# Reading a Greasy, Charged Helix: Designing a Minibinder for a MarR-Type Domain

The target is a MarR-type helix-turn-helix domain from Actinomycetes, a member of a family best known as DNA-binding transcription regulators. The binder is a 64-residue protein built from three helices.

Target: MTSVNALSTSWSDDEVGVMHGLRDWAMASDELNRHLSTWMGLPVSDAEALGQIVWAAQSGSPVSPALLARQMGMTSGAVSVLIDRLERAGYVTRHREGDDRRRVVVRPTATALEGTERFLGFAGAEVAAAVRETPDAELRVIRAFLERMTQAASAANTRLRDAPASTRIDA

Starting binder: MTKVERVVKILLRMVEKLRKEGEKKGTIEFAADFFFLQAFPKLDAKEKEEFVKKFEEIYEDVSQ

Predicted structure:
């Protein structure tokens, strides 16, 4: 089976338009994260990590330092320093949890939850309205498409992590 | 050469190659956007700002 080559395939106007939209969203989303960084008084990487910590805790599965390191693409030492900074800022604490308390997790403080919730309420209104205004039939199609694209991106990311030799040949 | 300079150089080479091969504008735009989606998340905040500026210049030239 021949793979589709993004660099040489003749793409329709609608296919180009979708990719253009994803690019525009990536830039807009990144700008929102820079605003969260300012809002919380944190470097951008620290704000990103805090968001992951808050999300994980609210989803019932608080992150470990090891998992956070993998998610951020950081060494264990670098993520430990990052968590220390978040602790000193008053945004997270480390806990021993689980059945026999062998597992270390990172939980947000009430201050972090309040700050991020306030940010979401302030900065998320237009995105929330756009989603609310979209008809259900369109949402179903969009959701299916986003799932396919997420799976495709995940596959590409796996290949990129597994190809260090090819990236070390002349730039 | 900085990481951003290297990434932009790769993008420019791709765009110029596709142009010389006679590819339609839309195909070059798709390829550039696809490249952006792969490269952008791997840059730090300062690198992202510089990359976006240079990318937009190249993209505008492609779009005529």
């Amino acid at each position: 089976m021949t793979s589709v080559n993004a660099l040489s395939t003749s793409w329709s106007d609608d296919e180009v338009g979708v990719m253009h939209g994803l690019r525009d969203w990536a830039m807009a989303s990144d700008e929102l994260n820079r605003h969260l960084s300012t809002w919380m008084g944190l470097p951008v990487s620290d704000a990103e990590a805090l968001g992951q910590i808050v999300w994980a805790a609210q989803s019932g599965s608080p992150v470990s330092p090891a998992l956070l390191a993998r998610q951020m693409g950081m060494t264990s030492g670098a993520v430990s320093v990052l968590i220390d900074r978040l602790e000193r800022a008053g945004y997270v604490t480390r806990h021993r949890e689980g059945d026999d308390r062998r597992r270390v997790v990172v939980r947000p403080t009430a201050t972090a939850l309040e700050g991020t919730e306030r940010f979401l309420g302030f900065a998320g209104a237009e995105v929330a309205a756009a989603v609310r205004e979209t008809p259900d039939a369109e949402l179903r199609v969009i959701r299916a498409f986003l799932e396919r694209m997420t799976q495709a991106a995940s596959a590409a990311n796996t290949r990129l992590r597994d190809a260090p030799a090819s990236t070390r040949i002349d730039a | 050469m900085t990481k951003v300079e290297r990434v932009v150089k790769i993008l420019l080479r791709m765009v110029e190659k596709l142009r010389k091969e006679g590819e339609k504008k839309g195909t070059i735009e798709f390829a550039a956007d696809f490249f952006f989606l792969q490269a952008f998340p791997k840059l730090d905040a300062k690198e992202k700002e510089e990359f976006v500026k240079k990318f937009e210049e190249i993209y505008e030239d492609v779009s005529q």

The site is a loop, A6 to S12, running into a long helix. It poses a mixed problem. L7, W11, V16, M19, L22 and M27 want greasy partners, yet D13, E15, R23 and D30 sit among them and carry charge, with H20 adding a polar spot. A good binder must bury the first group without stranding the second.

The starting binder answers mostly with helix 2. Its F30, F34, L37 and F40 cover target hydrophobics, F36 lies against R23 and M27, and D33 pairs with R23. From helix 3, K48 pairs with D30 and Y59 hydrogen-bonds to H20.

Structures and outcomes alike are computed: models generated the complexes, and scoring those models gave the predicted binding effects. Nothing here was measured. Each step changes the template, meaning the best-ranked design so far.

## Step 1: E23R and G26N

Assessed together, E23R and G26N give a binder that is predicted to outperform the template. E23, in the loop before helix 2, had no steady partner, and G26, at the start of that helix, only grazed V16. Now R23 lies against the target's S8, while N26 hydrogen-bonds to D13 and to the backbone of W11. A likely reason is that a polar side chain at 26 can satisfy polar groups that glycine cannot reach. The swaps came as a pair, so neither earns the credit alone. Both go into the template.

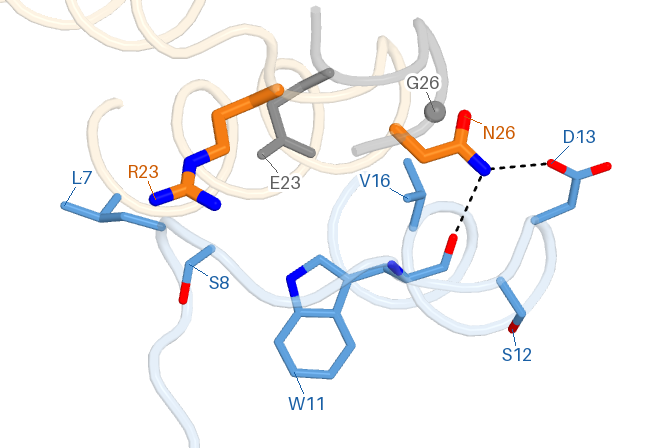
E23R and G26N near the target's S8, W11 and D13, with the old side chains in gray, the new ones in orange and the target's residues in blue. Here and below, any dashes link polar atoms that lie close in one sampled model; the description keeps to bonds found in a majority of the models.

## Step 2: M14I, D33V and Y59S

If M14I, D33V and Y59S go ahead, the template is predicted to remain the better binder of the target, by a wide margin. In the template, M14 on helix 1 merely brushes L7. D33, mid-helix 2, forms a salt bridge with R23 and hydrogen-bonds to the backbone of H20, and Y59 on helix 3 hydrogen-bonds to H20. The variant has no reliably modelled interface, so its new contacts can't be read. Valine cannot pair with R23's charge, which may be part of the trouble, but the three swaps are not separated. The template stays.

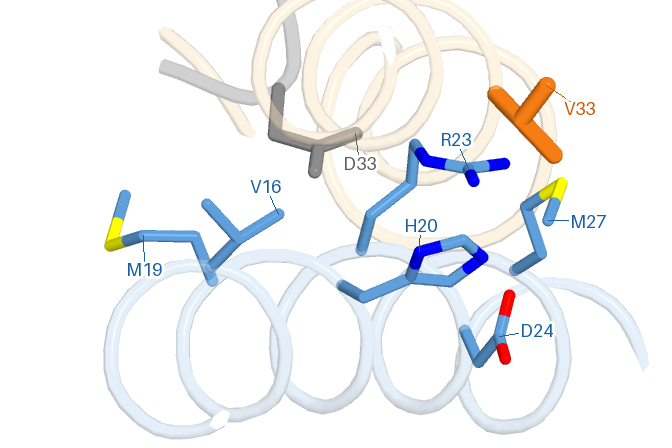
D33V near the target's M19, H20 and R23, with the variant laid onto the earlier design's pose.

## Step 3: E29Q

E29Q is worth a look, because it is predicted to leave binding to the target about where it was. E29, early in helix 2, makes only slight contact with V16. Q29 rests on V16 more firmly, but elsewhere Y59 loses its hydrogen bond to H20. The gain and the loss may roughly cancel. The swap is not carried forward.

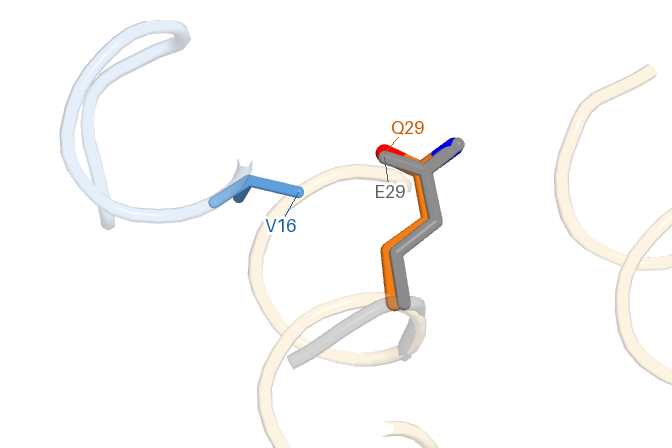
E29Q beside the target's V16.

## Step 4: F36Y

Predicted affinity for the target after F36Y: reduced. F36, on helix 2, lies against both R23 and M27. Y36 keeps R23 but loses M27. The added hydroxyl makes the ring more polar, which probably suits a greasy methionine less well. F36 stays in the template.

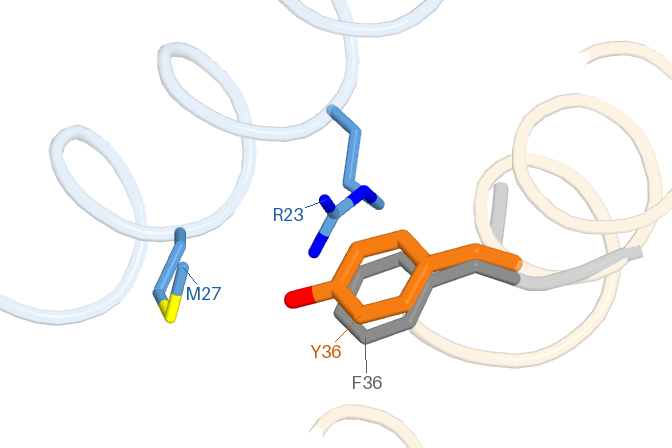
F36Y facing the target's R23 and M27.

## Step 5: F34P, L37A and F55L

For the variant with F34P, L37A and F55L, the predicted binding affinity declines sharply. In the template, F34 covers M19, L37 covers L22, and F55, on helix 3, lies on R23. With all three replaced, the model offers no dependable interface to compare. Proline is a poor fit inside a helix, and alanine leaves little bulk to cover L22, so either could contribute; the trio can't say which matters most. The template is unchanged.

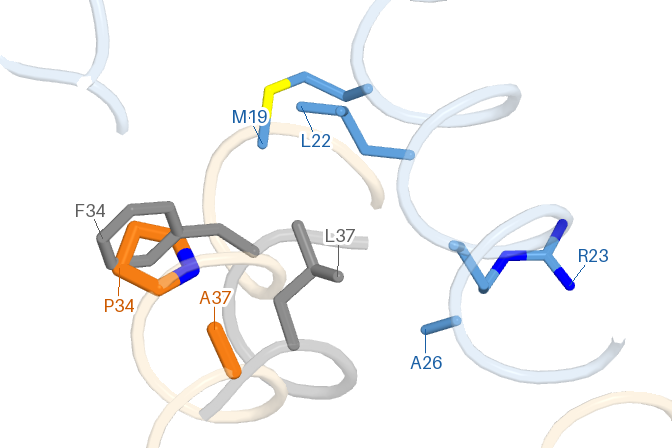
F34P and L37A near the target's M19 and L22, with the variant laid onto the earlier design's pose.

## Step 6: E56F

Relative to the template, E56F seems to favor complex formation with the target, according to the prediction. E56, on helix 3, barely reached M27. F56 covers both M27 and R23. A large aromatic ring plausibly suits this pair, offering a greasy face to methionine and a flat one to arginine. Elsewhere, N26 now also packs against W11, and D33 gains a hydrogen bond to H20, while F30 gives up E15. F56 joins the template.

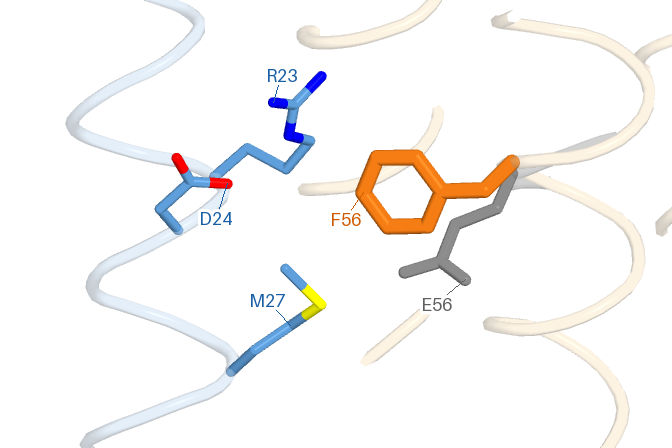
E56F against the target's R23 and M27.

## Step 7: T27Y and F56E

Assessed as a pair, T27Y and F56E yield a binder predicted to underperform the template by a large margin. T27, near the start of helix 2, nestles against L7 and S8 and hydrogen-bonds to the backbone of T9. Y27 gives all that up and turns to W11. On helix 3, E56 has no steady partner where F56 had two. Threonine's small size may be what lets it fit against the loop, though the pairing leaves the blame shared. Neither swap is kept.

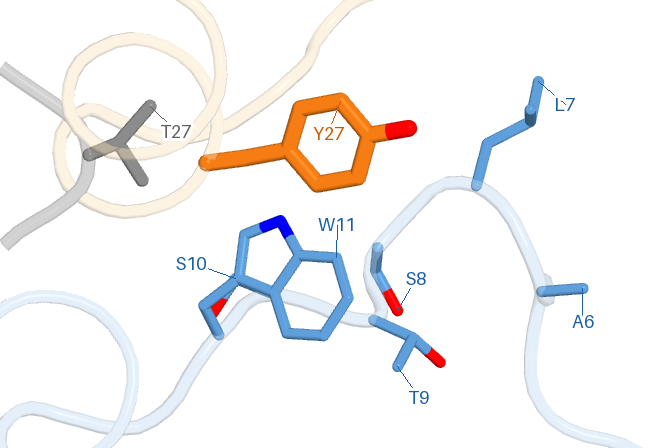
T27Y near the target's L7, S8, T9 and W11.

## Step 8: L37Q

If L37Q goes ahead, the template is expected to remain the better binder of the target. L37, on helix 2, packs against L22. Q37 only grazes M19, L22 and R23. Its polar amide is probably a poor match for leucine, and here the swap stands alone, so the loss belongs to it. L37 stays.

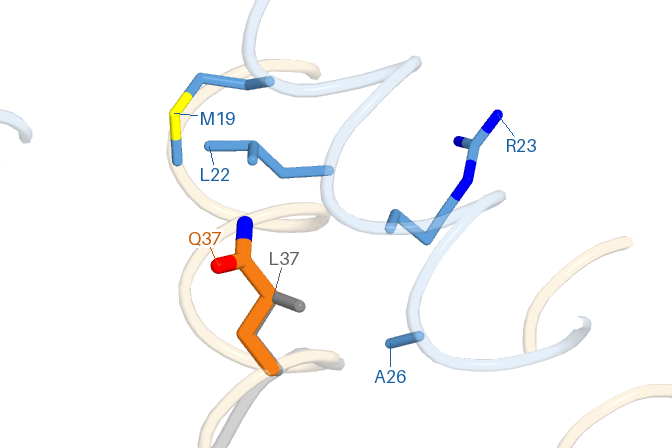
L37Q near the target's M19, L22 and R23.

## Step 9: A31L, F36A and F55M

The trio A31L, F36A and F55M is worth a look, because it is predicted to impair binding to the target severely. A31, on helix 2, scarcely contacts L7; F36 covers R23 and M27; F55 lies on R23. The variant's interface is too uncertain to give any new contacts. F36A removes a whole ring from above M27, a plausible source of loss, but the other two swaps may share it. The template holds.

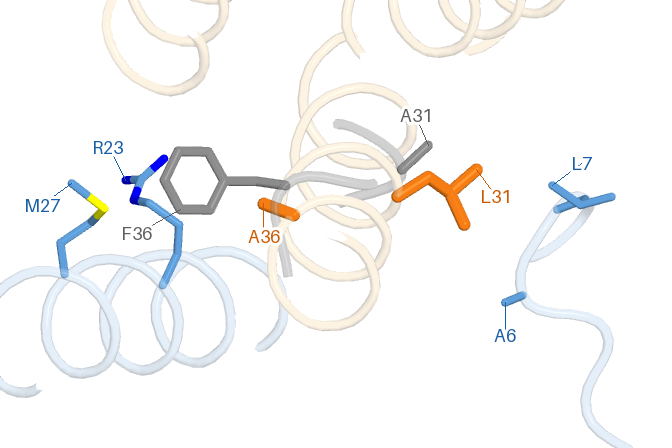
A31L and F36A near the target's L7, R23 and M27.

## Step 10: F56I

Predicted affinity for the target after F56I: reduced. F56 covers R23 and M27, whereas I56 holds neither steadily. Isoleucine is greasy but smaller and not aromatic, which suggests that hydrophobicity alone does not fill this spot. Other contacts shift too: N26 leaves W11, and D33 loses a hydrogen bond to H20. F56 remains.

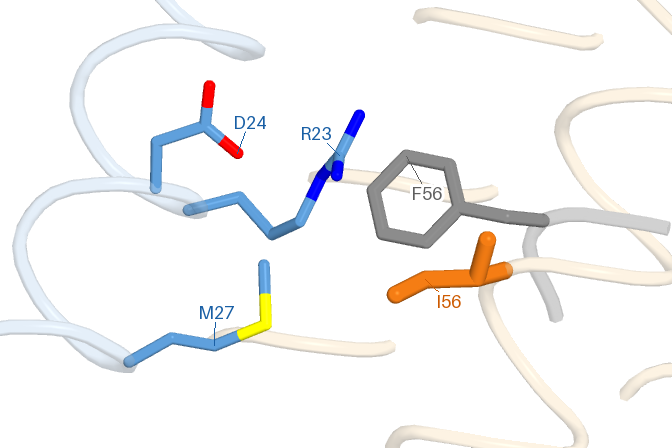
F56I near the target's R23 and M27.

## Step 11: D33A and Y59F

For the D33A and Y59F variant, the predicted binding affinity declines steeply. D33 holds R23 through a salt bridge and hydrogen-bonds to H20, while Y59 hydrogen-bonds to both H20 and R23. Alanine has no charge and phenylalanine no hydroxyl, so neither can replace those polar links. That probably matters, although the model gives no trustworthy interface to confirm it, and the two effects can't be told apart. Both original residues stay.

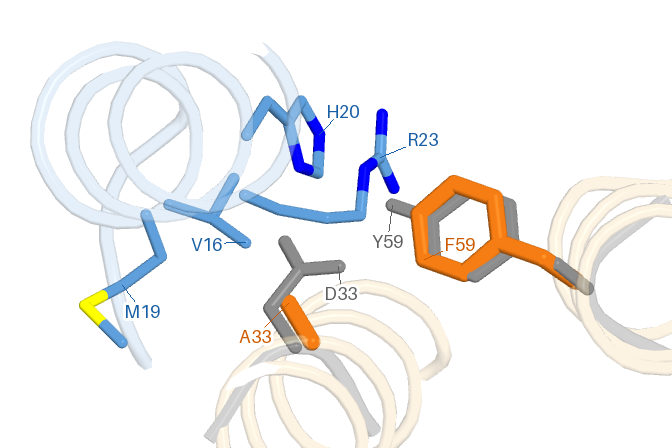
D33A and Y59F near the target's H20 and R23, with the variant laid onto the earlier design's pose.

## Step 12: L37F

Relative to the template, L37F seems to disfavor complex formation with the target, by prediction. L37 covers L22 alone. F37 touches L22, M19 and R23, and E29 gains a hydrogen bond to H20. The contact list therefore looks richer, and it does not explain the drop. The larger ring may simply be too bulky here. L37 is retained.

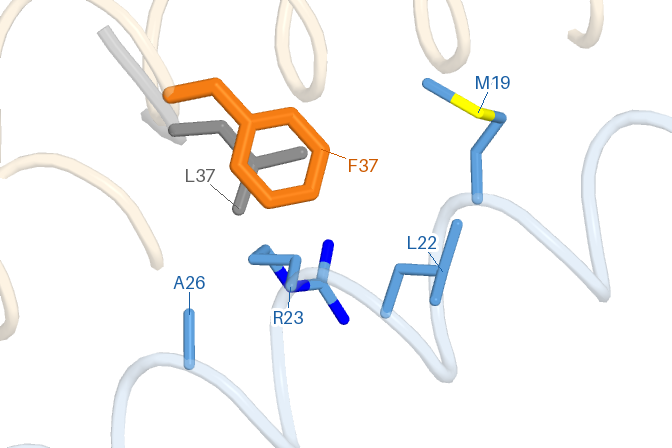
L37F near the target's M19, L22 and R23.

## Step 13: Y59R

Assessed alone, Y59R gives a binder predicted to underperform the template. Y59, on helix 3, hydrogen-bonds to H20 and R23. R59 keeps the link to H20 but brings a positive charge close to R23, which is positive too, and repulsion is the likely cost. D33 also loses its hydrogen bond to the backbone of H20. Y59 stays put.

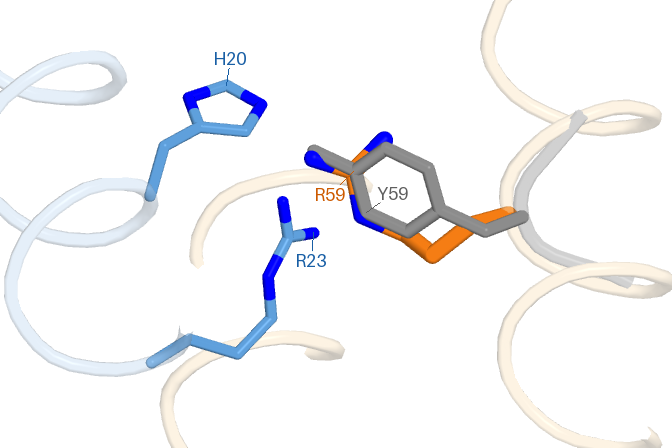
Y59R near the target's H20 and R23.

## Step 14: K17M, E29F and E49D

If K17M, E29F and E49D go ahead, the template is predicted to be outperformed as a binder of the target. On helix 1, neither K17 nor M17 has a steady partner. On helix 3, D49 just brushes R34, where E49 reached nothing. On helix 2, F29 packs against H20 as E29 did, and nearby F30 regains E15. An aromatic ring may suit H20, but the trial doesn't isolate it from the other two swaps. All three enter the template.

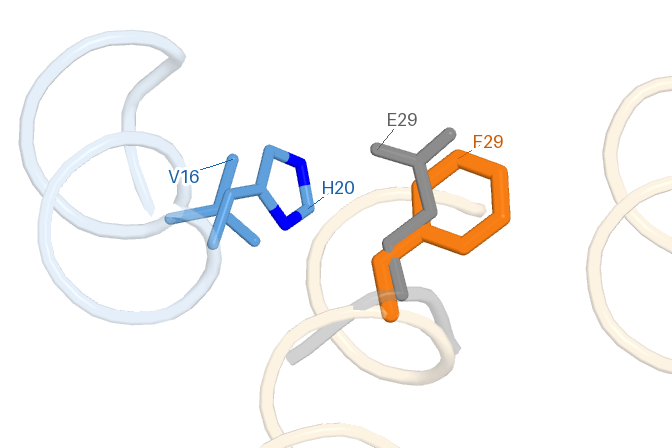
E29F near the target's V16 and H20.

## Step 15: N26D, F30Y and A45Q

The set N26D, F30Y and A45Q is worth a look, because it is predicted to impair binding to the target badly. N26 hydrogen-bonds to D13 and to the backbone of W11; D26 loses both and sets a negative charge close to D13's own. Y30 keeps most of F30's neighbors but drops E15, and Q45 gains a contact with R34. Repulsion at D13 is a plausible cause, though the swaps were not tested apart. None is kept.

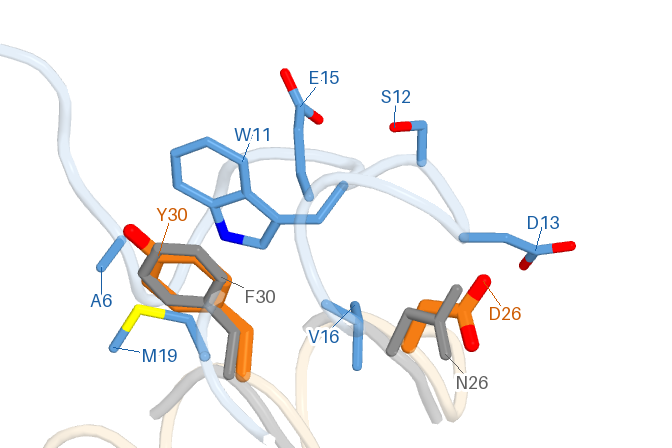
N26D and F30Y near the target's W11, D13, E15 and V16.

## Step 16: V7T

Predicted affinity for the target after V7T: improved. Position 7 sits on helix 1, and neither V7 nor T7 has a steady contact with the target. The contacts offer no explanation, so any benefit would have to be indirect. T7 enters the template.

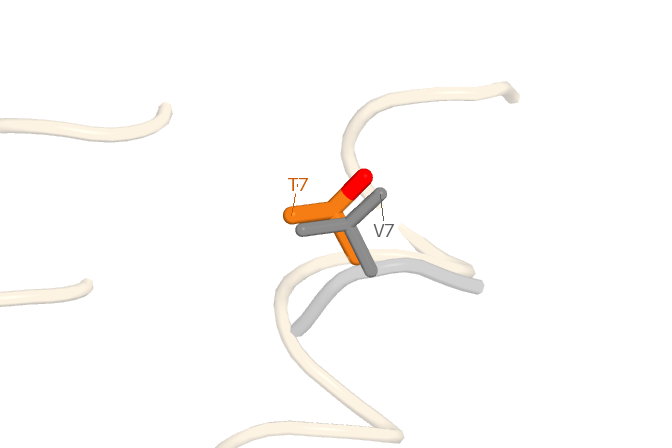
V7T on helix 1, with no target residue close enough to be drawn.

## Step 17: F36M and F55Q

For the F36M and F55Q variant, the predicted binding affinity declines greatly. F36 covers R23 and M27, and F55 lies on R23. Both swaps remove an aromatic ring, and glutamine is polar as well, so the cover over R23 has probably thinned. The modelled interface is too unsure to show it, or to divide the blame. Both phenylalanines stay.

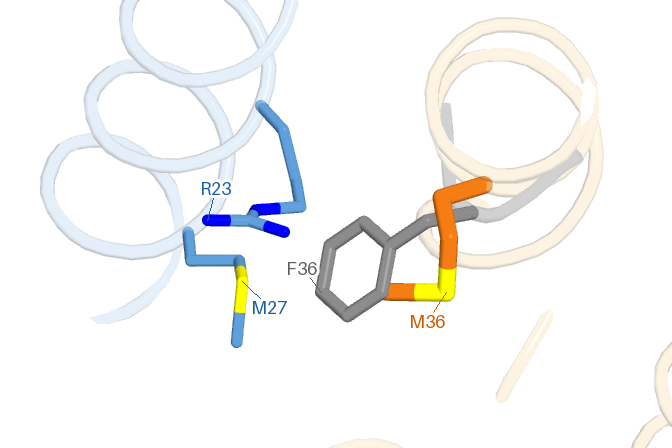
F36M near the target's R23 and M27.

## Step 18: F56Y

Relative to the template, F56Y seems to disfavor complex formation with the target, by prediction. Y56 keeps F56's contacts with R23 and M27 and even adds a hydrogen bond to D24. On contacts alone it should do no worse, so they don't explain the result. One possibility is that burying the polar hydroxyl costs more than the new bond returns. F56 stays.

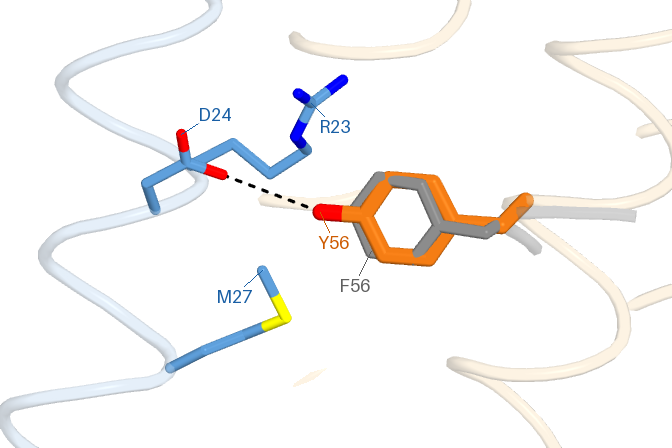
F56Y near the target's R23, D24 and M27.

## The design that results

The best design is the template left by V7T. It carries V7T, K17M, E23R, G26N, E29F, E49D and E56F, and it is predicted to bind far better than the starting binder.

Final binder: MTKVERTVKILLRMVEMLRKEGRKKNTIFFAADFFFLQAFPKLDAKEKDEFVKKFFEIYEDVSQ

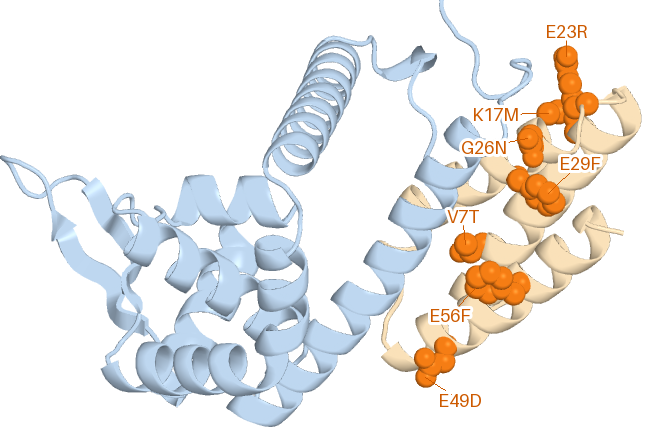
The whole final complex, with the target in pale blue, the binder in pale orange and the side chains that differ from the start as orange spheres.

## What this target wants from a binder

The predictions favor a greasy helix 2 with polar residues at chosen points. Position 37 wants a mid-sized hydrophobe over L22: leucine ranked above both glutamine and phenylalanine in single swaps. Position 36 wants phenylalanine over R23 and M27, since even tyrosine cost something. F30 and F34 cover the W11, V16 and M19 stretch, but they were changed only alongside other residues, so their individual worth is less certain.

On helix 3, position 56 is the clearest lesson. Phenylalanine ranked above glutamate, isoleucine and tyrosine, which points to an aromatic without a polar group. F55 looks useful over R23, though it too was only tested in company.

The charged and polar spots need matching. D33 suits R23 and H20, and replacing it came with large predicted losses, always with Y59 changed as well. At 59, tyrosine ranked above arginine, so avoid adding positive charge beside R23. Near D13, asparagine at 26 looks suitable and aspartate risky, with the same caution about combined swaps. T27 seems to fit the loop by being small and polar. K48 pairs with D30 throughout and was never varied.

Finally, counting contacts is not enough: L37F and F56Y both added some and still ranked lower, while V7T ranked higher without touching the target.